Designing a minibinder against a bacterial DUF503 protein

How does a helical protein grip a surface made largely of β-strands? Nonpolar side chains there need covering, yet any polar group covered along with them gives up water and needs a new partner. That is the problem posed by this site on a bacterial DUF503 domain-containing protein.

Target sequence: MLVAICQIEMLIIDSHSLKDKRSVVKSLKERIRQKFNVSIAEVAENDHHSLALLGVAIVSNNKRHLEQIFTKILTFIEQDGRVEIVRQLFELG

Starting binder, 72 residues: MSSWREVARDAIEHLRGAARELEEDPDSPLVRRNYEEHVAIVEGLLRALRRDGDEAGLREIRREFRAIRRSQ

The two are predicted to dock like this:
């Protein structure tokens, strides 16, 4: 099995406080965990009220499938409508 | 770089759940495969913690991982 270690940096649209950010991020993380068999968490808390960095670990039999899963996660986040992806990183672990 | 500890803690929680399911249904190939997938995720995150030089995180996650593996 292969493991991908990924980062997704997001801008939370219309976030005016850390509370607004945390609510959106928590909701999105749980929906991703329910839809995909991945480990996910916010990578280091920060004081930004609208920027969040997610760390994701994905397992699959081959690299192409890992890339497909990552792409599906990105699409799922984009379709959510509450956030905008501003940076992404995919790396084999 | 950002710390991988929180992702690894999440992976440990998933592995613990997968281990419980395996104890309840040890002959299921699907349950066993799911357990093995979560083992692989934790092992990948241990490598990431080592690569980042997070010795405290590495010790914490390795301890939790070993405890779950011994209970199998």
């Amino acid at each position: 099995m292969l493991v991908a270690i990924c980062q997704i940096e997001m801008l939370i649209i219309d976030s005016h406080s850390l509370k607004d950010k945390r609510s959106v991020v928590k909701s999105l993380k749980e929906r991703i965990r329910q839809k995909f068999n991945v480990s996910i968490a916010e990578v280091a808390e920060n004081d930004h009220h609208s920027l969040a960095l997610l760390g994701v670990a994905i397992v699959s039999n081959n690299k192409r499938h890992l890339e497909q899963i990552f792409t599906k996660i990105l699409t799922f986040i984009e379709q959510d409508g509450r956030v905008e992806i501003v940076r992404q990183l995919f790396e084999l672990g | 770089m950002s710390s991988w500890r929180e992702v690894a803690r999440d992976a440990i929680e998933h592995l613990r759940g997968a281990a419980r399911e395996l104890e309840e249904d040890p002959d299921s190939p699907l349950v066993r495969r799911n357990y093995e997938e979560h083992v692989a995720i934790v092992e990948g995150l241990l490598r990431a913690l080592r690569r980042d030089g997070d010795e405290a995180g590495l010790r914490e996650i390795r301890r939790e991982f070993r405890a779950i593996r011994r209970s199998q």

All structures and binding effects here are predicted by computer, and none is measured.

The binder starts with two helices at the site. The first carries W4, V7, D10 and H14, and the second includes E37, H38, I41 and L45. Every edit is made in the binder, and each mutant is compared with the parent, the best design up to that point. Both chains have an R33, so watch which one is meant.

1. E37Y changes a glutamate in the second helix that rests against the target's M1 and V59. As a quick check, is the prediction a gain, a loss or a wash? A loss, so the parent stays. The mutant has no reliable modelled pose, which leaves its contacts unknown. Losing the negative charge may matter, as may adding a bulky ring.

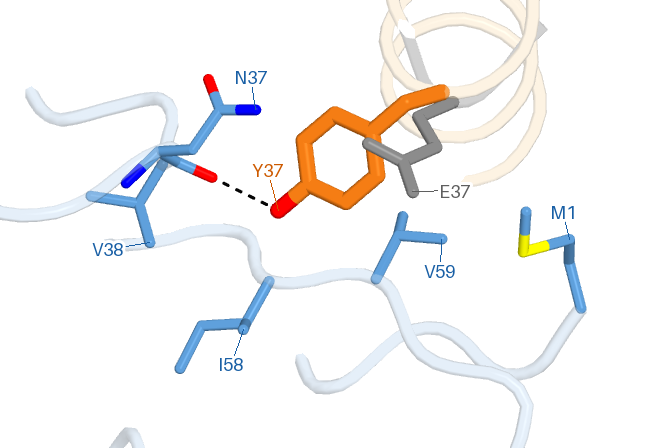
E37Y near the target's M1, N37 and V59, with the old side chain gray, the new one orange and target residues blue. Each close-up shows one of several predicted models, with close polar atoms joined by dashes; a bond that most other predictions lack is treated as absent in the text.

2. H38Q replaces the neighboring histidine, which hydrogen-bonds to the target's N37. In what direction, if any, does predicted binding move? Upward, and this mutant becomes the parent. Glutamine bonds to the same asparagine, so the contacts alone do not explain the gain. Its flexible amide may make that bond more comfortably than a ring can.

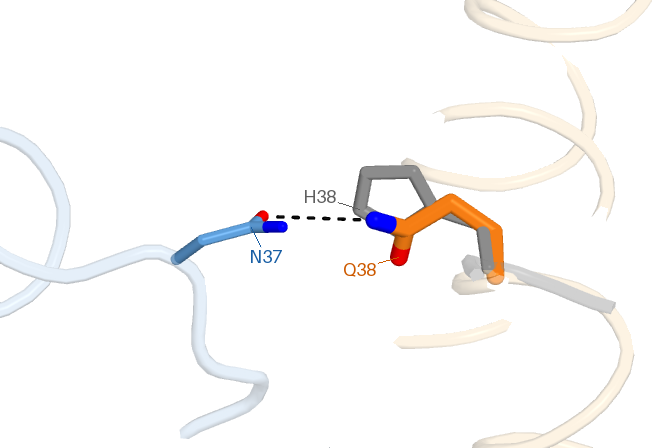
H38Q beside the target's N37.

3. D10N alters an aspartate in the first helix that forms a salt bridge with the target's R33 and a hydrogen bond to the backbone of its I40. Is the mutant expected to bind less well than the parent? Yes, less well, and D10 stays. No trustworthy pose emerges. Asparagine has nearly the same shape but cannot form a salt bridge, which suggests that the charge matters.

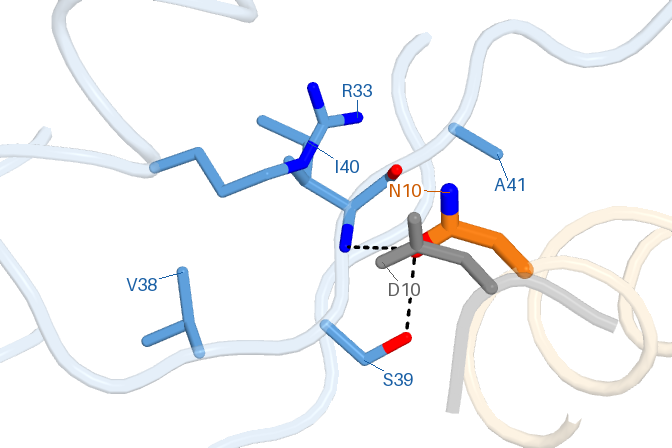
D10N with the target's R33, S39 and I40.

4. S2P acts on the binder's N-terminal loop, where serine only grazes the target's V43. Hypothetically, would it make binding worse or better? Neither, by prediction, so the parent keeps its serine. Proline settles against the target's V43 and L53, but this extra nonpolar contact at the rim apparently earns little here.

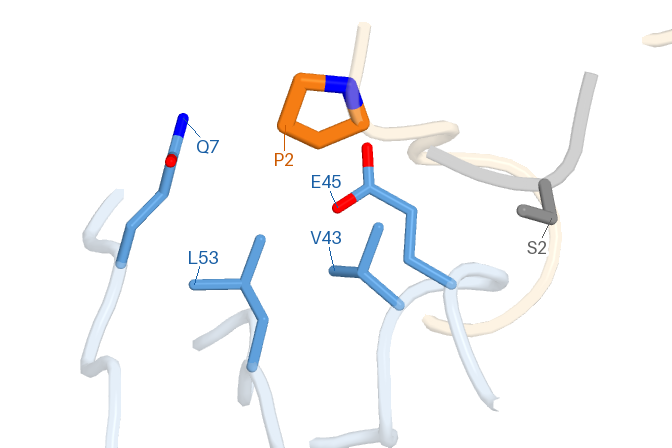
S2P near the target's V43 and L53, with the old binder laid onto the new pose.

5. I41L swaps isomers in the second helix, where isoleucine leans on the target's V59. Does the computation give a gain, a loss or a wash? A wash, and I41 remains. Leucine spreads across the target's A57, I58 and V59, while the binder's R51 comes to touch the target's G93. Either side chain seems to cover this greasy patch adequately.

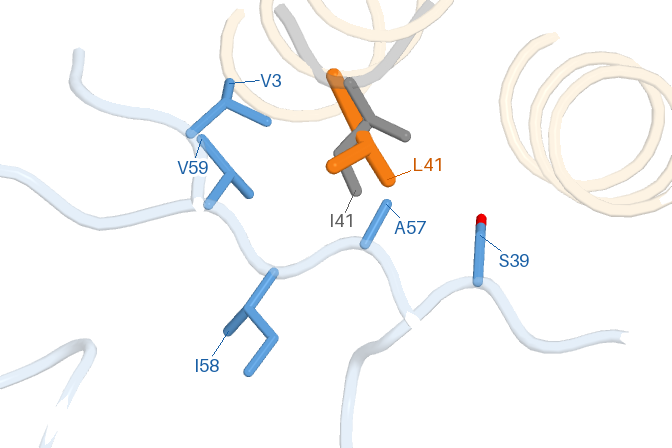
I41L over the target's A57, I58 and V59.

6. H14R changes a histidine in the first helix that lies against the target's R33. Which way, if at all, should modelled binding shift? Upward, and R14 is carried forward. Arginine hydrogen-bonds to the target's N37 and the backbone of its R33 and V38, and lies along R33, V38 and S39. The backbone of the binder's A11 also bonds to the target's S39. A long hydrogen-bond donor seems to suit these polar groups enough to outweigh having a like charge nearby.

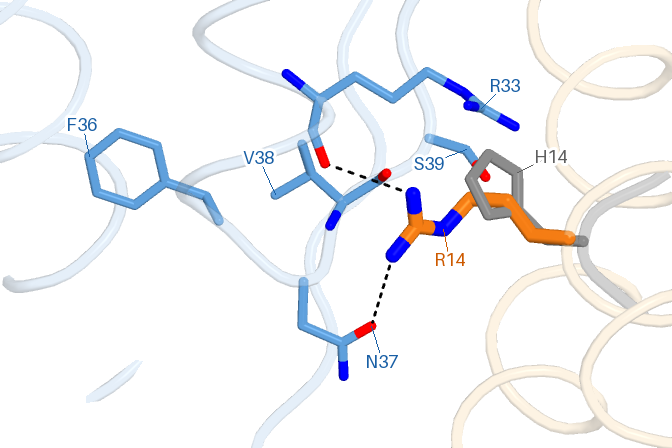
H14R among the target's R33, N37, V38 and S39.

7. G44A adds a methyl group in the second helix, where glycine scarcely reaches the target's V3 and I5. Would this mutant be predicted to bind less well than its parent? No, better, and it takes over. Alanine sits against the target's V3. Elsewhere the binder's R51 gains a salt bridge to the target's E91, while the bond from A11 is lost. The methyl probably fills a small gap, and alanine also favors a helix more than glycine does.

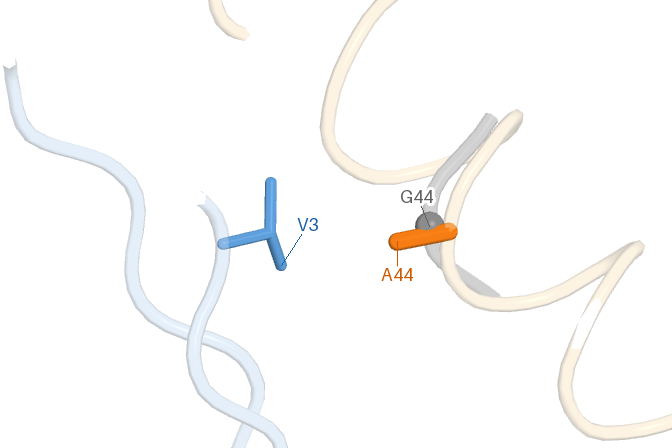
G44A next to the target's V3.

8. N34M and A48L arrive together in the second helix, where N34 brushes the target's N37 and A48 brushes its I5. Would the pair make predicted binding worse or better? Neither, and both edits are dropped. Methionine finds no lasting partner, leucine still only skims I5, and some contacts shift along the first helix. Larger nonpolar side chains seem to offer little when they hardly meet the target, though their separate effects are unknown.

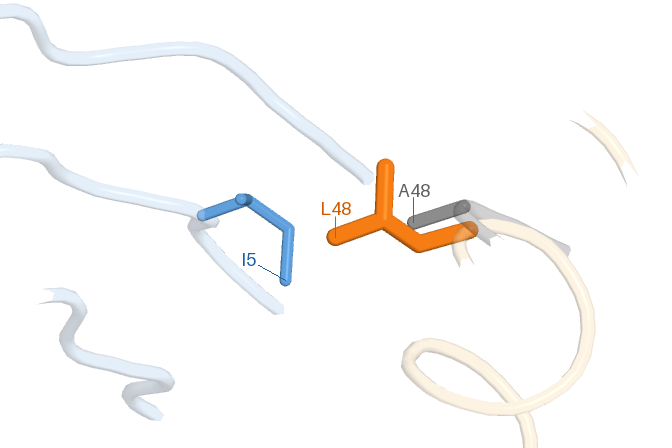
A48L near the target's I5.

9. R14Y replaces the arginine that bonds to the target's N37 and V38 backbone and rests along V38 and S39. Is the expected result a gain, a loss or a wash? A loss, so arginine stays. Tyrosine simply lies against the target's R33, much as histidine did. The repulsion between like charges is gone, but so are the hydrogen bonds, which appear to be worth more.

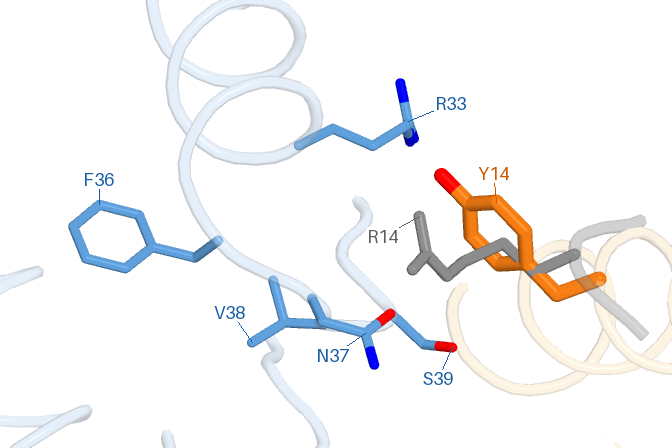
R14Y with the target's R33, N37, V38 and S39.

10. R14K changes that same arginine, with its bonds to the target's N37 and V38. In what direction, if any, does computed binding go? It stays about where it is, and the parent is unchanged. Lysine preserves both bonds, although the binder's W4 loses touch with the target's G55 and its E37 stops bonding to the target's N37. Position 14 seems to need a long, positive donor, and either residue supplies one.

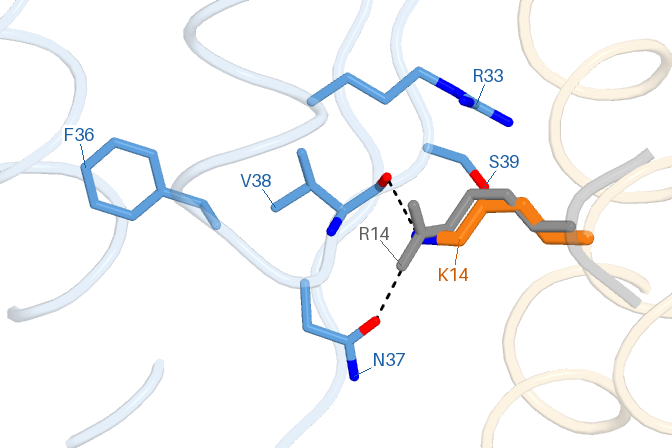
R14K near the target's N37 and V38.

11. S3Q lengthens a serine in the N-terminal loop that makes only glancing contact with the target's Q7 and V43. Should we expect weaker binding than the parent's? No, stronger binding is predicted, and Q3 is kept. Glutamine hydrogen-bonds to Q7 and leans on V43. The gain comes despite lost contacts at the binder's W4, Q38 and L45, perhaps because a larger side chain seats the loop more firmly on the target.

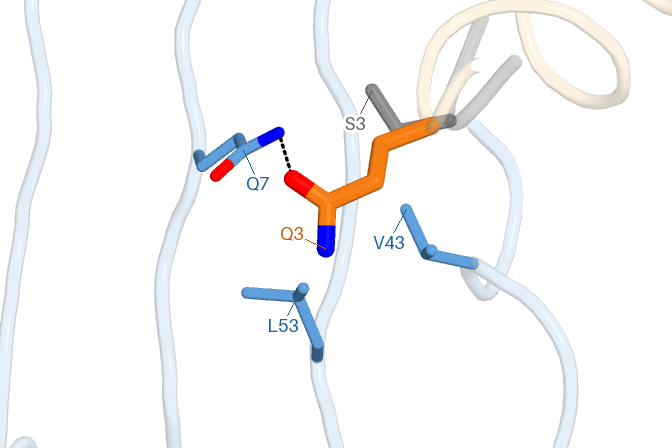
S3Q beside the target's Q7 and V43.

12. Q3N shortens that glutamine, which touches the target's Q7 and V43, by one carbon. Hypothetically, is the mutant a worse binder or a better one? Neither in the prediction, so glutamine stays. Asparagine gives up the bond to Q7 but still rests on V43. This suggests that the contact with V43 is the more useful one.

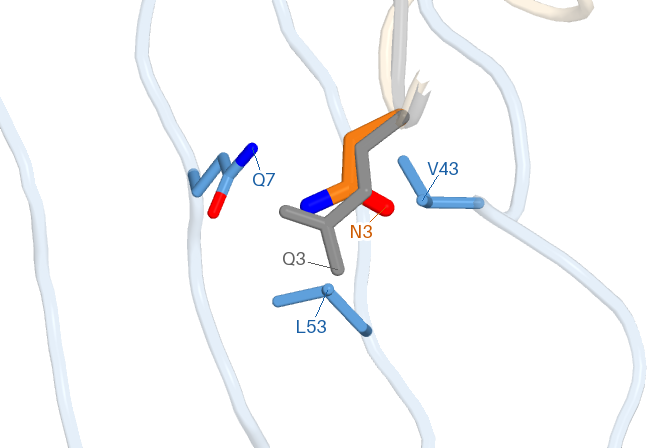
Q3N with the target's Q7 and V43.

13. S2P and Q3N now come together, in a parent whose S2 has no lasting target contact and whose Q3 meets the target's Q7 and V43. What is the forecast: gain, loss or wash? A gain, and both edits enter the parent. Proline lies against Q7 and V43, while asparagine touches V43 and makes a backbone-to-backbone hydrogen bond with it. Contacts also rearrange along both helices, with the binder's Q38 regaining its bond to the target's N37. Neither edit helped when tried singly, so they appear to cooperate, perhaps because proline restrains the loop in a shape that allows the backbone bond.

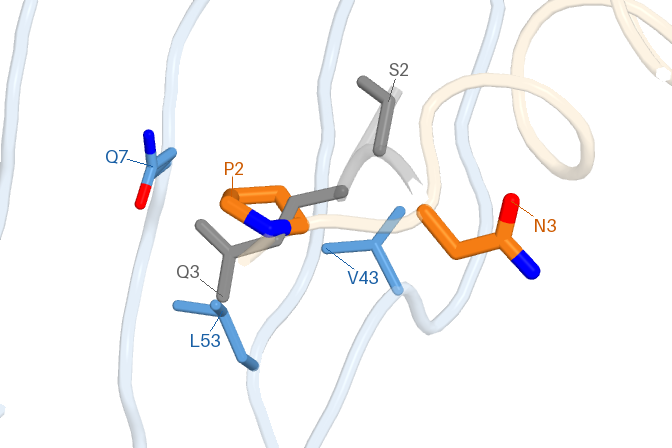
S2P and Q3N near the target's Q7, V43 and L53.

14. E37Q neutralizes the glutamate that lies against the target's M1 and V59 and bonds to its N37. Which way, if any, does predicted binding move? Downward, and glutamate is retained. Glutamine keeps all those contacts, so they do not account for the drop. Charge is the likely difference. The free amino group at the start of the target chain is one possible source of attraction, though no salt bridge is seen.

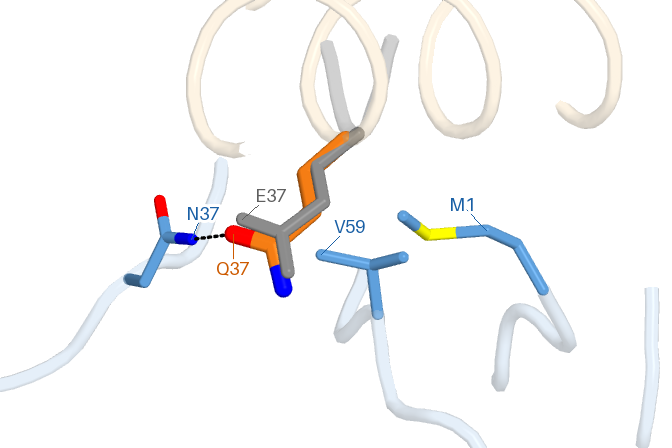
E37Q with the target's M1, N37 and V59.

15. V7F enlarges a valine in the first helix that nestles against the target's S39, A41 and G55. Is this mutant computed to bind less well than the parent? Yes, far less well, and valine stays. Phenylalanine additionally touches the target's I40, V43 and V56, but the binder's D10 loses its salt bridge, its backbone hydrogen bond and its contact with the target's S39. The ring probably wedges the helix out of position, trading well-placed polar bonds for nonpolar contact.

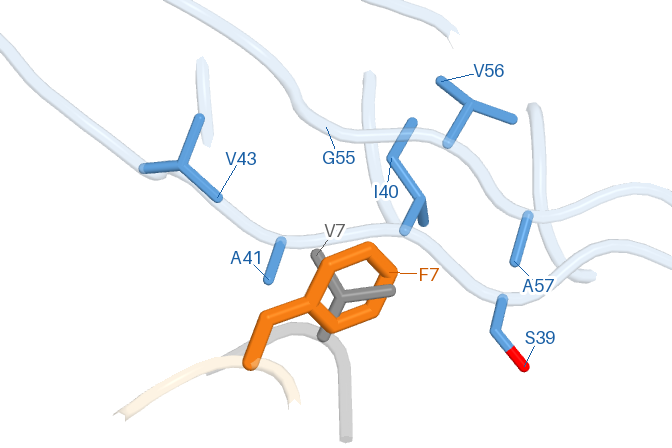
V7F over the target's S39, A41, V43 and G55.

16. E37K reverses the charge of the glutamate that meets the target's M1, V59 and N37. Would modelled binding be worse or better? Far worse, so the parent stands. Lysine still rests on M1 and V59 but loses the bond to N37, and the binder's R14 now sits close to the target's similarly charged R33. With neutral residues unfavorable at position 37 and a positive one much more so, a preference for negative charge is the simplest reading.

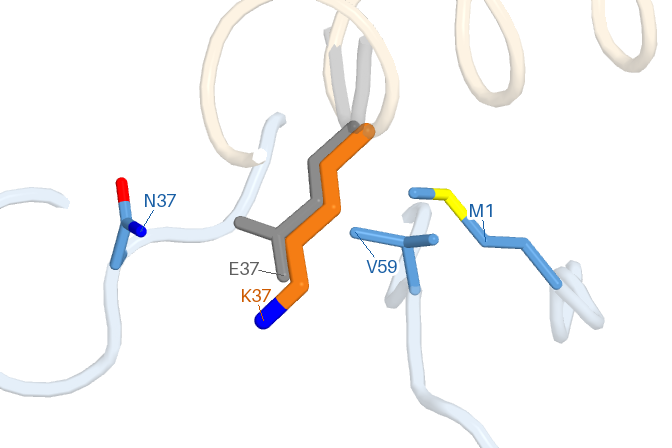
E37K beside the target's M1, N37 and V59.

17. R33H changes the binder's own R33, in the second helix, which in this parent only brushes the target's M1 and N61. As a quick check, is it a predicted gain, loss or wash? A loss, and arginine remains. Histidine brushes the same residues just as lightly, so the contacts offer no explanation. Arginine's greater tendency to form a helix could play a part.

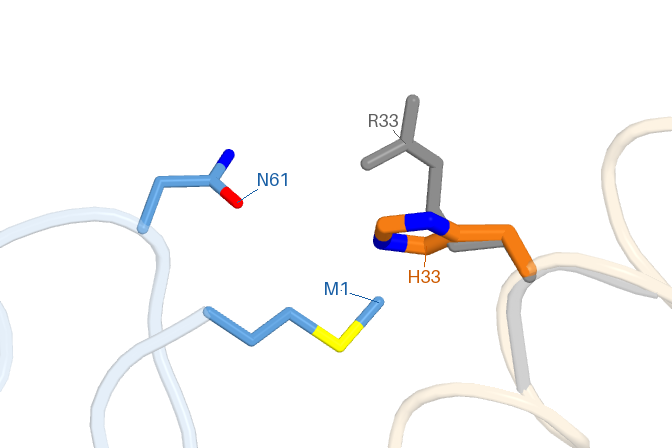
The binder's R33H near the target's M1 and N61.

18. E6L and D10W change the first helix together. E6 hardly reaches the target's A41 and E42, while D10 touches its R33 and S39, with a salt bridge to R33 and a bond to the I40 backbone. In what direction, if any, is binding expected to move? Sharply downward, and neither edit is kept. Leucine remains marginal, and tryptophan lies against R33 and S39 without aspartate's polar bonds. The binder's E37 and Q38 also lose their bonds to the target's N37. Removing the aspartate is a plausible cause, given D10N, but the two edits cannot be separated here.

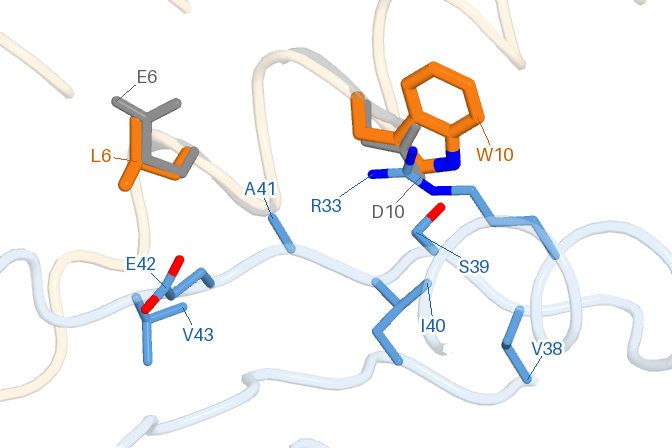
E6L and D10W with the target's R33, S39, I40, A41 and E42.

The best design overall is mutant 13, which differs from the start by S2P, S3N, H14R, H38Q and G44A. It is predicted to bind far better than the starting design, and its interface is modelled with confidence.

Final sequence: MPNWREVARDAIERLRGAARELEEDPDSPLVRRNYEEQVAIVEALLRALRRDGDEAGLREIRREFRAIRRSQ

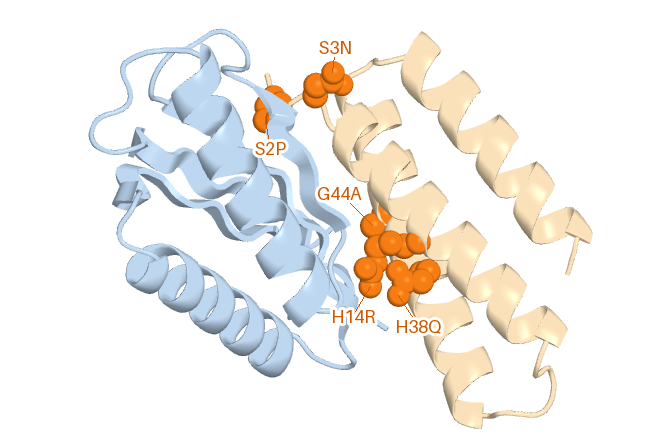
The whole final complex, with the target pale blue, the binder pale orange and side chains that differ from the start as orange spheres.

So what does this target want from a binder? The predictions favor a close-fitting nonpolar center: a compact valine at binder position 7, isoleucine or leucine at 41 over the target's V59, and alanine at 44 against its V3. The binder's W4 and L45 cover the target's I5 and its neighbors, though neither is varied here. At the rim, proline at 2 together with asparagine at 3 holds the binder's loop against the target's V43.

Around that center, the predictions favor specific polar partners. Binder position 10 does best with aspartate, facing the target's R33 and I40 backbone. Position 14 takes arginine or lysine, reaching the target's N37 and V38 backbone, while glutamate at 37 and glutamine at 38 also engage N37. Arginine is preferred to histidine at binder position 33, for reasons that remain unclear.

The changes to avoid, by these predictions, are an aromatic ring at 7 or 14, loss of the negative charge at 10 or 37, and especially a positive charge at 37. Added contact seems to pay only when it leaves the key polar bonds in place.